# Side-chain changes in a minibinder for 14-3-3 gamma

The target is 14-3-3 protein gamma from jawed vertebrates, an adaptor that recognizes phosphorylated partner proteins. The site is a groove built from helices, with a basic cluster on one side and a hydrophobic wall edged by acidic residues on the other.

Target sequence: MVDREQLVQKARLAEQAERYDDMAAAMKNVTELNEPLSNEERNLLSVAYKNVVGARRSSWRVISSIEQKTSADGNEKKIEMVRAYREKIEKELEAVCQDVLSLLDNYLIKNCSETQIESKVFYLKMKGDYYRYLAEVATGEKRATVVESSEKAYSEAHEISKEHMQPTHPIRLGLALNYSVFYYEIQNAPEQACHLAKTAFDDAIAELDTLNEDSYKDSTLIMQLLRDNLTLWTSDQQDDDGGEGNN

Starting binder, 71 residues in three helices: MSLNERLFRLFREIQRLLRELREAQRAGDDRRANRVRRELRRVMREFHWHFDQLADWDQFLEFIRYRRRHQ

In silico complex, binder last:
């Protein structure tokens, strides 16, 4: 039986060597030992899979862009090659996401106690994120299914964070940021995205008056990001209403 | 380039583009405003994509500290 400490050390070495597939495999093995992760171990797991899935997401964006341009050329042999390669990348991305979601459901979320609020919100947000990555590449009914799963995970994280965390808490604000981006980018729901971001920002502002200067700085960066998104998103809505109406 | 350095560069570009957008809107310069919104959308999407790479509290807090050190 492989020793837990050896697996964690392998993950640390793999990170230094920028071998993120090896890093993820090692931390998957640690997670499957069915003991709660330390903060370091949680960090190693998250970093590993973010890099593994990130590489596939980046490749998918590149090949999808090429596919869009190539579909106008009429070169049937090239069109098929590009499509087949995109599908290969999609299968790899889907496999990575399913690995993470399985670890979250069977180990990480399952083993959170009622007092591990920050960990539970973190893992539920992660579940929302990886379903969002699946939604980025899915079509049809498959897309609808993973979008629903993403929203359910984000919603549960959101409700727990509202009940148990201050509105200025960086995890609560960061979750609101990603959840609002999910509405805007995945669901094409700018009104819901704006409402979520504005509510999170306004709730934080209302409580910020009671915080000391040190806590204030940590939270205001995320609040600024929420406001920046709101500025762009509300500008898009106004210009669409006024600028495209032939007025 | 480290994750924090990349995030900081994108963050500063977002601030610059938001200022330019406000200026274009105040001037009624719809062509400039549309161009800036397209670029801002691209940069914000890239920022969020890299921000997703922040895997835990320590990395997020380190980005906050990095931003303060390099304002």
């Amino acid at each position: 039986m492989v020793d837990r400490e050896q697996l964690v050390q392998k993950a640390r070495l793999a990170e230094q060597a920028e071998r993120y597939d090896d890093m993820a495999a090692a931390m998957k093995n640690v997670t499957e030992l069915n003991e709660p992760l330390s903060n370091e171990e949680r960090n190693l797991l998250s970093v590993a899979y973010k890099n593994v899935v990130g590489a596939r997401r980046s490749s998918w964006r590149v090949i999808s862009s090429i596919e869009q341009k190539t579909s106008a050329d009429g070169n049937e042999k090239k069109i098929e090659m590009v499509r087949a390669y995109r599908e290969k990348i999609e299968k790899e991305l889907e496999a990575v996401c399913q690995d993470v979601l399985s670890l979250l459901d069977n180990y990480l979320i399952k083993n959170c106690s009622e007092t591990q609020i920050e960990s539970k919100v973190f893992y539920l947000k992660m579940k929302g994120d990886y379903y969002r990555y699946l939604a980025e590449v899915a079509t049809g009914e498959k897309r609808a299914t993973v979008v629903e799963s993403s929203e359910k995970a984000y919603s549960e994280a959101h409700e727990i964070s509202k009940e148990h965390m201050q509105p200025t808490h960086p995890i609560r604000l960061g979750l609101a940021l990603n959840y609002s981006v999910f509405y805007y980018e995945i669901q094409n729901a700018p009104e819901q995205a704006c409402h979520l971001a504005k509510t999170a920002f306004d709730d934080a502002i209302a409580e910020l008056d009671t915080l000391n200067e040190d806590s204030y700085k940590d939270s205001t960066l995320i609040m600024q990001l929420l406001r920046d998104n709101l500025t762009l998103w509300t500008s898009d809505q106004q210009d669409d209403d006024g600028g495209e109406g032939n007025n | 380039m480290s994750l924090n350095e990349r995030l900081f560069r994108l963050f500063r570009e977002i601030q610059r583009l938001l200022r330019e957008l406000r200026e274009a809107q105040r001037a009624g310069d719809d062509r400039r405003a549309n161009r800036v919104r397209r670029e801002l959308r691209r940069v914000m999407r890239e920022f969020h994509w890299h921000f997703d790479q922040l895997a835990d509290w320590d990395q997020f807090l380190e980005f906050i500290r990095y931003r303060r050190r390099h304002q």

All structures and binding effects here come from computer modelling, not from measurement. Each step alters the parent, meaning the best design so far. Changed residues belong to the binder, and the partners they touch belong to the target.

Step 1. Gln25Arg replaces a first-helix glutamine that hydrogen-bonds to Ser235. Predicted binding is about the same, and the parent stays. Arginine only grazes Ser235, which suggests that this hydrogen bond contributes little.

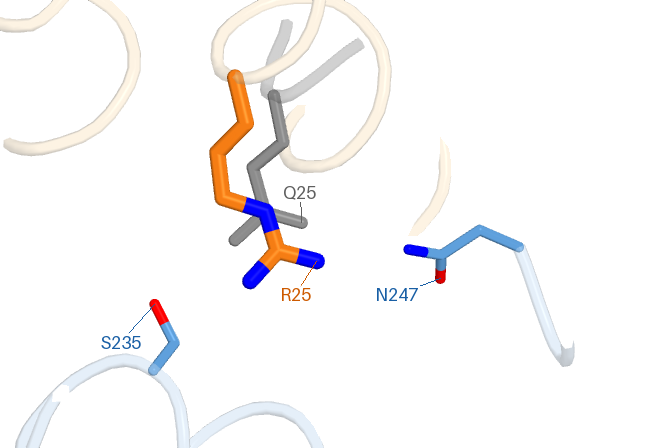
Gln25Arg near target Ser235 and Asn247, with the old side chain gray, the new one orange and target residues blue. Only one of the repeated predictions is pictured each time, with dashes for its possible hydrogen bonds; some don't hold up in repeat predictions, and the text doesn't count them.

Step 2. His48Tyr/Phe51Leu alters the second helix, where His48 hydrogen-bonds to Asn178 and touches Val181, and Phe51 rests against Leu177 and Leu225. The variant ties with the parent in silico and is set aside. Tyrosine meets Leu177 and Val181 and hydrogen-bonds to Asn229, while the smaller leucine scarcely reaches the hydrophobic wall. A gain and a loss may cancel, or both changes may be neutral.

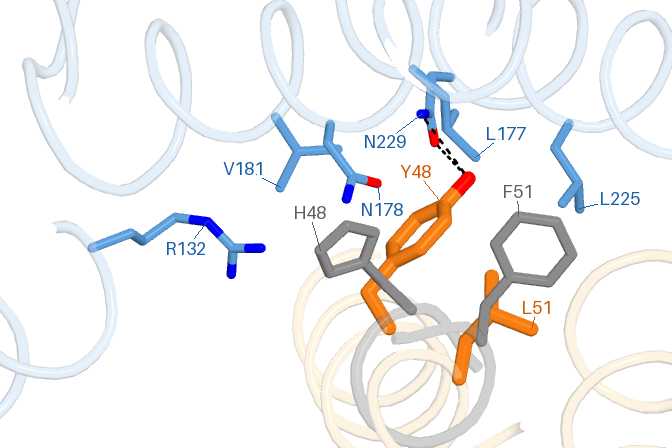
His48Tyr/Phe51Leu with target Leu177, Asn178, Val181, Leu225 and Asn229.

Step 3. Leu21Gln/Asp52Val/Asp56Asn changes a leucine that brushes Ser235 and two aspartates. Asp52 forms salt bridges with Arg57 and Arg132 and a hydrogen bond with Tyr133, while Asp56 touches Asn43. Predicted to bind far worse, the variant is dropped. It cannot be placed reliably on the target. Losing Asp52 is the likeliest cause, since its carboxylate suits the basic cluster much as a phosphate would, but the other changes may contribute.

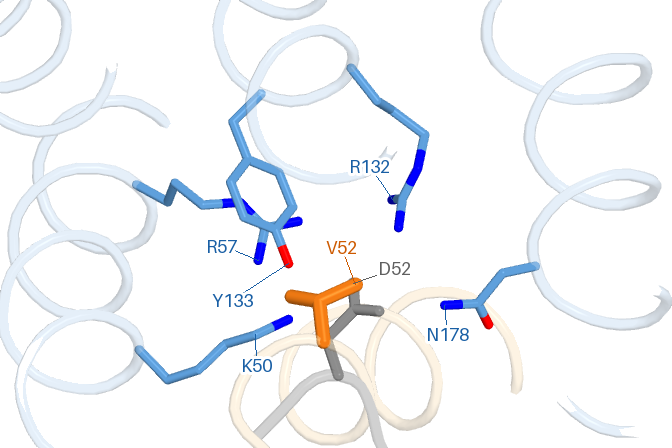
Asp52Val, overlaid on the parent's pose, among target Lys50, Arg57, Arg132 and Tyr133.

Step 4. Glu46Thr/His48Tyr/Gln53Asn replaces a glutamate paired with Arg61, the histidine beside Asn178 and Val181, and a glutamine skimming Lys50 and Gly54. It underperforms badly in silico and is discarded. No dependable binding arrangement emerges. Because Tyr48 is tolerated in step 2, suspicion falls on the other changes, especially Glu46Thr, which removes a salt bridge and introduces a poorer helix former.

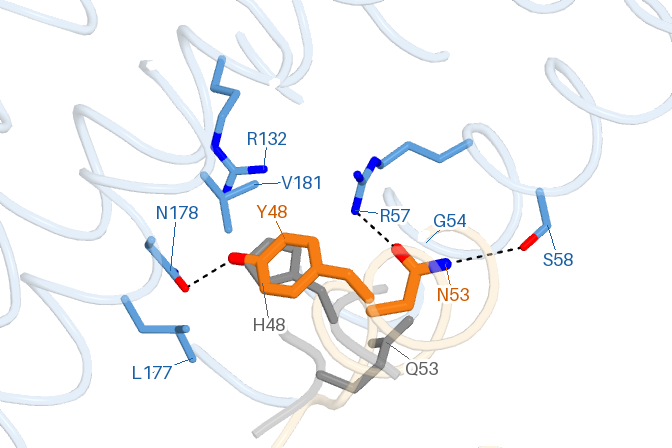
His48Tyr and Gln53Asn with target Gly54, Arg57, Asn178 and Val181.

Step 5. Asp56Thr acts alone on the loop residue lying against Asn43. The variant is predicted to bind much more tightly and becomes the parent. Threonine keeps the same partner, so its own contacts do not explain the gain. Elsewhere, binder His48 gains a hydrogen bond to Glu185, Ile64 meets Ile222, and Arg65 forms a salt bridge with Asp218, while binder Phe11 and Phe63 leave Leu221. An uncharged loop residue may let the helices settle differently.

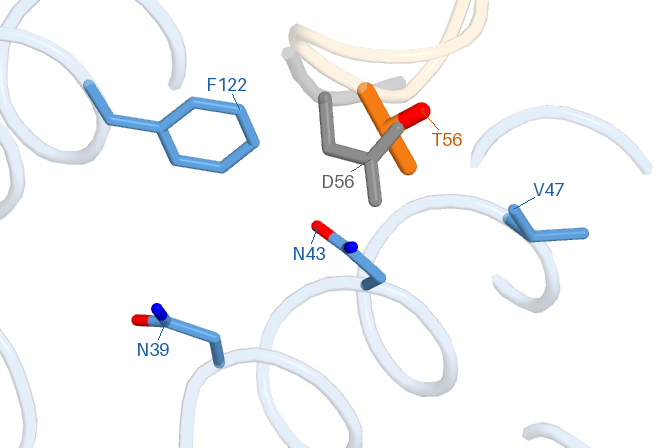
Asp56Thr with target Asn39, Asn43, Val47 and Phe122.

Step 6. Arg38Asp reverses a second-helix charge that has no lasting target partner. It is expected to make little difference and is not kept. Aspartate also finds no partner, which probably explains the tolerance.

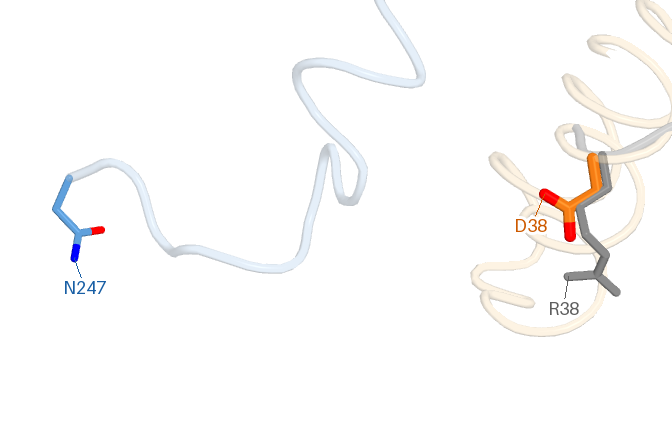
Arg38Asp with target Asn247.

Step 7. Asp30Arg/Phe51Leu/Asp58Glu combines three positions: Asp30 is clear of the target, Phe51 touches Leu177, and Asp58 grazes Asn43. The combination outperforms the parent in silico and is carried forward. Glu58 hydrogen-bonds to Asn39 and Asn43, whereas Arg30 remains unengaged and Leu51 hardly meets Leu177. Glutamate's extra reach is a plausible reason, though its effect is not isolated.

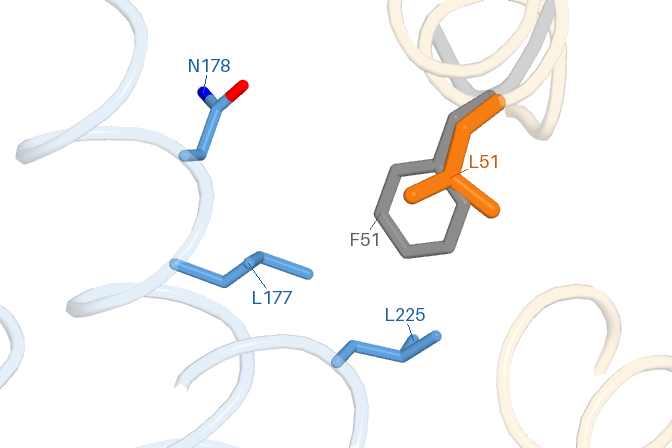
Phe51Leu with target Leu177, Asn178 and Leu225.

Step 8. Arg45Glu changes a second-helix arginine in faint contact with Glu185. The variant is predicted to bind more weakly, so arginine stays. The new glutamate sits against Glu185, and repulsion between the two acids probably accounts for the loss.

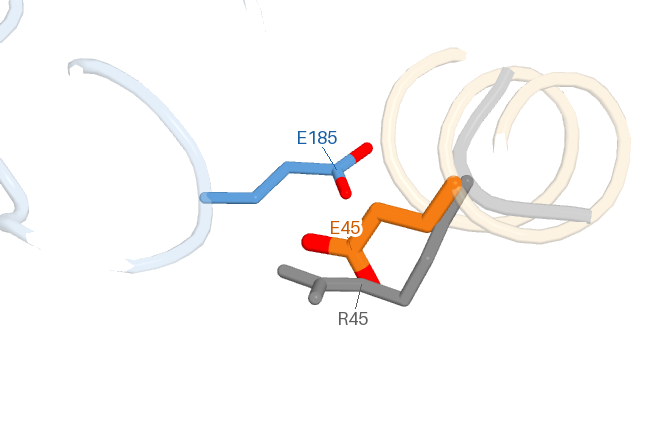
Arg45Glu with target Glu185.

Step 9. Met44Glu/Arg65Lys replaces a methionine nestled against Asp228, Asn229 and Leu232, and the arginine paired with Asp218. Together they are expected to hurt greatly, and neither is kept. Glu44 still touches Leu232 but brings negative charge near Glu185, while Lys65 has no stable partner. Repulsion, reduced packing and the missing salt bridge could all contribute.

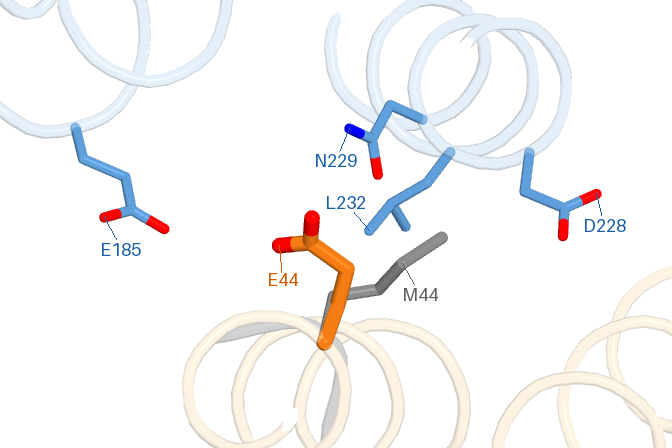
Met44Glu with target Glu185, Asp228, Asn229 and Leu232.

Step 10. Asp52His/Ile64Lys/Arg67Phe alters the aspartate bridging Lys50, Arg57 and Arg132, plus two third-helix residues. Ile64 lies against Asp218, Leu221 and Ile222, and Arg67 hydrogen-bonds to Gln224 and the Leu221 backbone. The result is predicted to bind far worse, and the parent stands. Its position on the target is uncertain. As in step 3, the basic cluster loses its acidic partner, although a lysine facing the hydrophobic wall could also be costly.

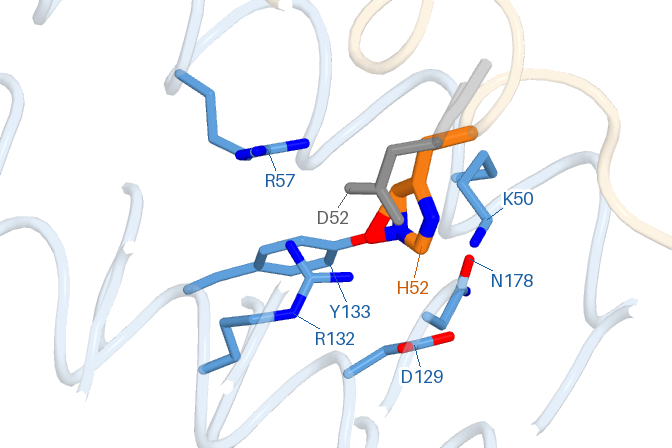
Asp52His with target Lys50, Arg57, Asp129, Arg132 and Tyr133.

Step 11. His48Tyr/Arg67Val changes the histidine, now touching Val181 and hydrogen-bonded to Asn229, and the arginine engaging Leu221 and Gln224. This pair is predicted to bind better and gives the new parent. Tyrosine retains the hydrogen bond and adds packing against Leu177 and Asn229, while valine keeps a nonpolar contact with Leu221. A better hydrophobic fit may be responsible, but neither change can take sole credit, particularly as Tyr48 with Leu51 brings no gain in step 2.

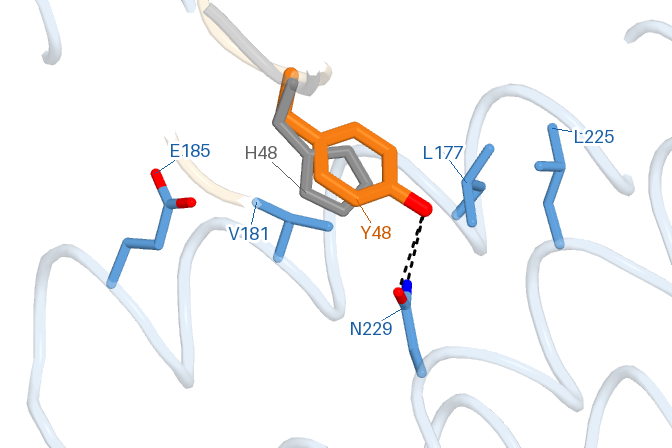
His48Tyr with target Leu177, Val181, Glu185, Leu225 and Asn229.

Step 12. Gln25Lys/Arg68Ala replaces the glutamine bonded to Ser235 and an arginine that touches Lys217 and pairs with Asp218. In silico it roughly matches the parent, which is retained. Lysine only brushes Ser235, and alanine makes no steady contact. These polar interactions therefore look dispensable, though a new contact between binder Leu61 and Asp218 may compensate.

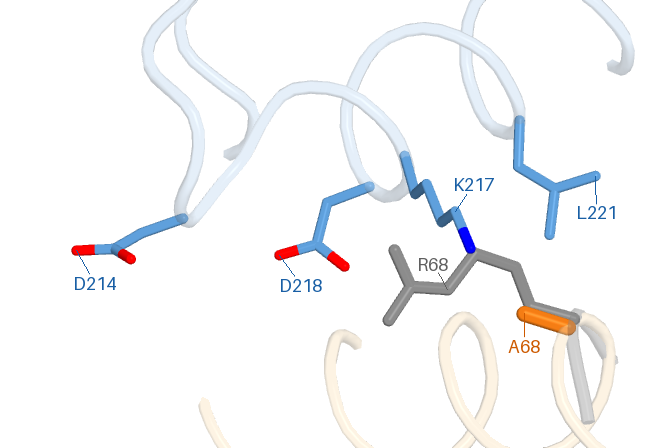
Arg68Ala with target Asp214, Lys217, Asp218 and Leu221.

Step 13. Phe47Trp/Arg65Pro changes the ring resting on Leu225 and the arginine bridging to Asp218. The variant underperforms by a wide margin in silico and is dropped. Tryptophan still meets Leu225, but binder Met44 loses contact with Asp228. Proline gives up the salt bridge and, lacking a backbone NH, may distort the third helix. Both this step and step 9 remove Arg65, which implicates it without isolating it.

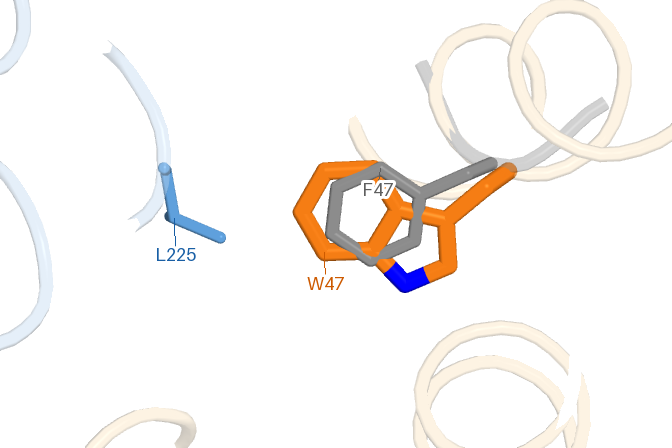
Phe47Trp with target Leu225.

Step 14. Leu51Gly/Leu61Met/Arg68Lys alters a leucine grazing Leu177, another touching Pro170, and the arginine beside Lys217 and Asp218. Computed binding is essentially unchanged, so nothing carries forward. Glycine has no partner, methionine reaches Pro170 and Asp218, and lysine lies along Lys217 and Leu221 without the salt bridge. The side chains at binder positions 51 and 68 appear to matter little here.

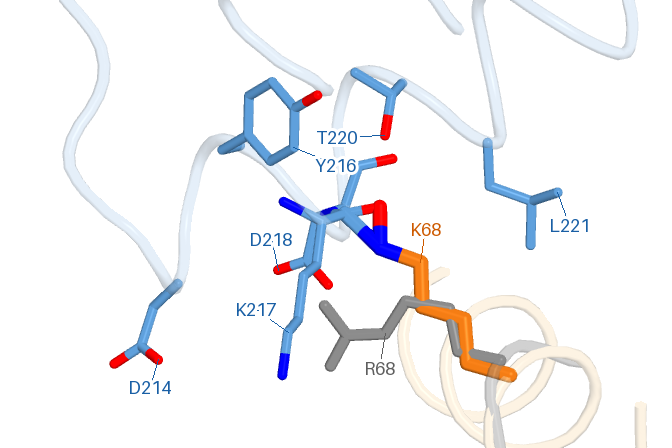
Arg68Lys with target Lys217, Asp218 and Leu221.

Step 15. Arg41Glu/Gln59Phe/Leu61Phe replaces an arginine that touches Leu232 and pairs with Asp236, a glutamine skimming Val47, and the leucine on Pro170. The variant is predicted to bind about as well as the parent and is not adopted. Glu41 hydrogen-bonds to Tyr184, Phe59 stays marginal, and Phe61 spreads over Pro170, Ile171 and Asp218. These contacts may offset the lost salt bridge.

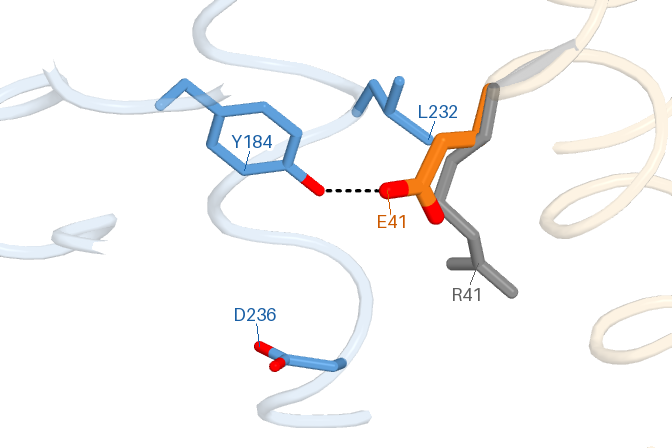
Arg41Glu with target Tyr184, Leu232 and Asp236.

The best design overall comes from step 11. It carries Asp30Arg/His48Tyr/Phe51Leu/Asp56Thr/Asp58Glu/Arg67Val, has a confidently modelled interface, and is predicted to bind far better than the start.

Final sequence: MSLNERLFRLFREIQRLLRELREAQRAGDRRRANRVRRELRRVMREFYWHLDQLATWEQFLEFIRYVRRHQ

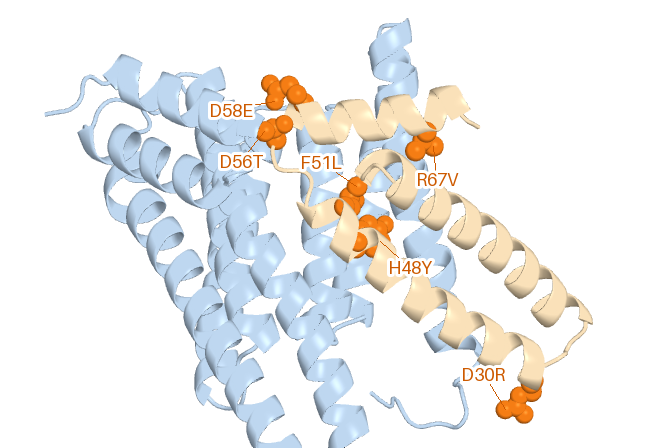
The final complex, with the target pale blue, the binder pale orange and side chains that differ from the start as orange spheres.

The predictions favor a binder that matches the groove's charges. That means acids at binder position 52, facing Arg57 and Arg132, and position 46, facing Arg61, together with an arginine at 65 opposite Asp218, although the evidence for each comes from combined changes. Single changes favor threonine over aspartate at loop position 56, and arginine over glutamate at 45.

Along the target's hydrophobic wall, the favored design uses binder Met44, Phe47, Tyr48, Ile64 and Val67, while its Glu58 reaches target Asn43. Binder positions 25, 38, 51 and 68 appear more forgiving. The predictions argue against removing the acid at 52 or placing acids near target Glu185 and, more tentatively, against a charge at 64 or a proline within the third helix.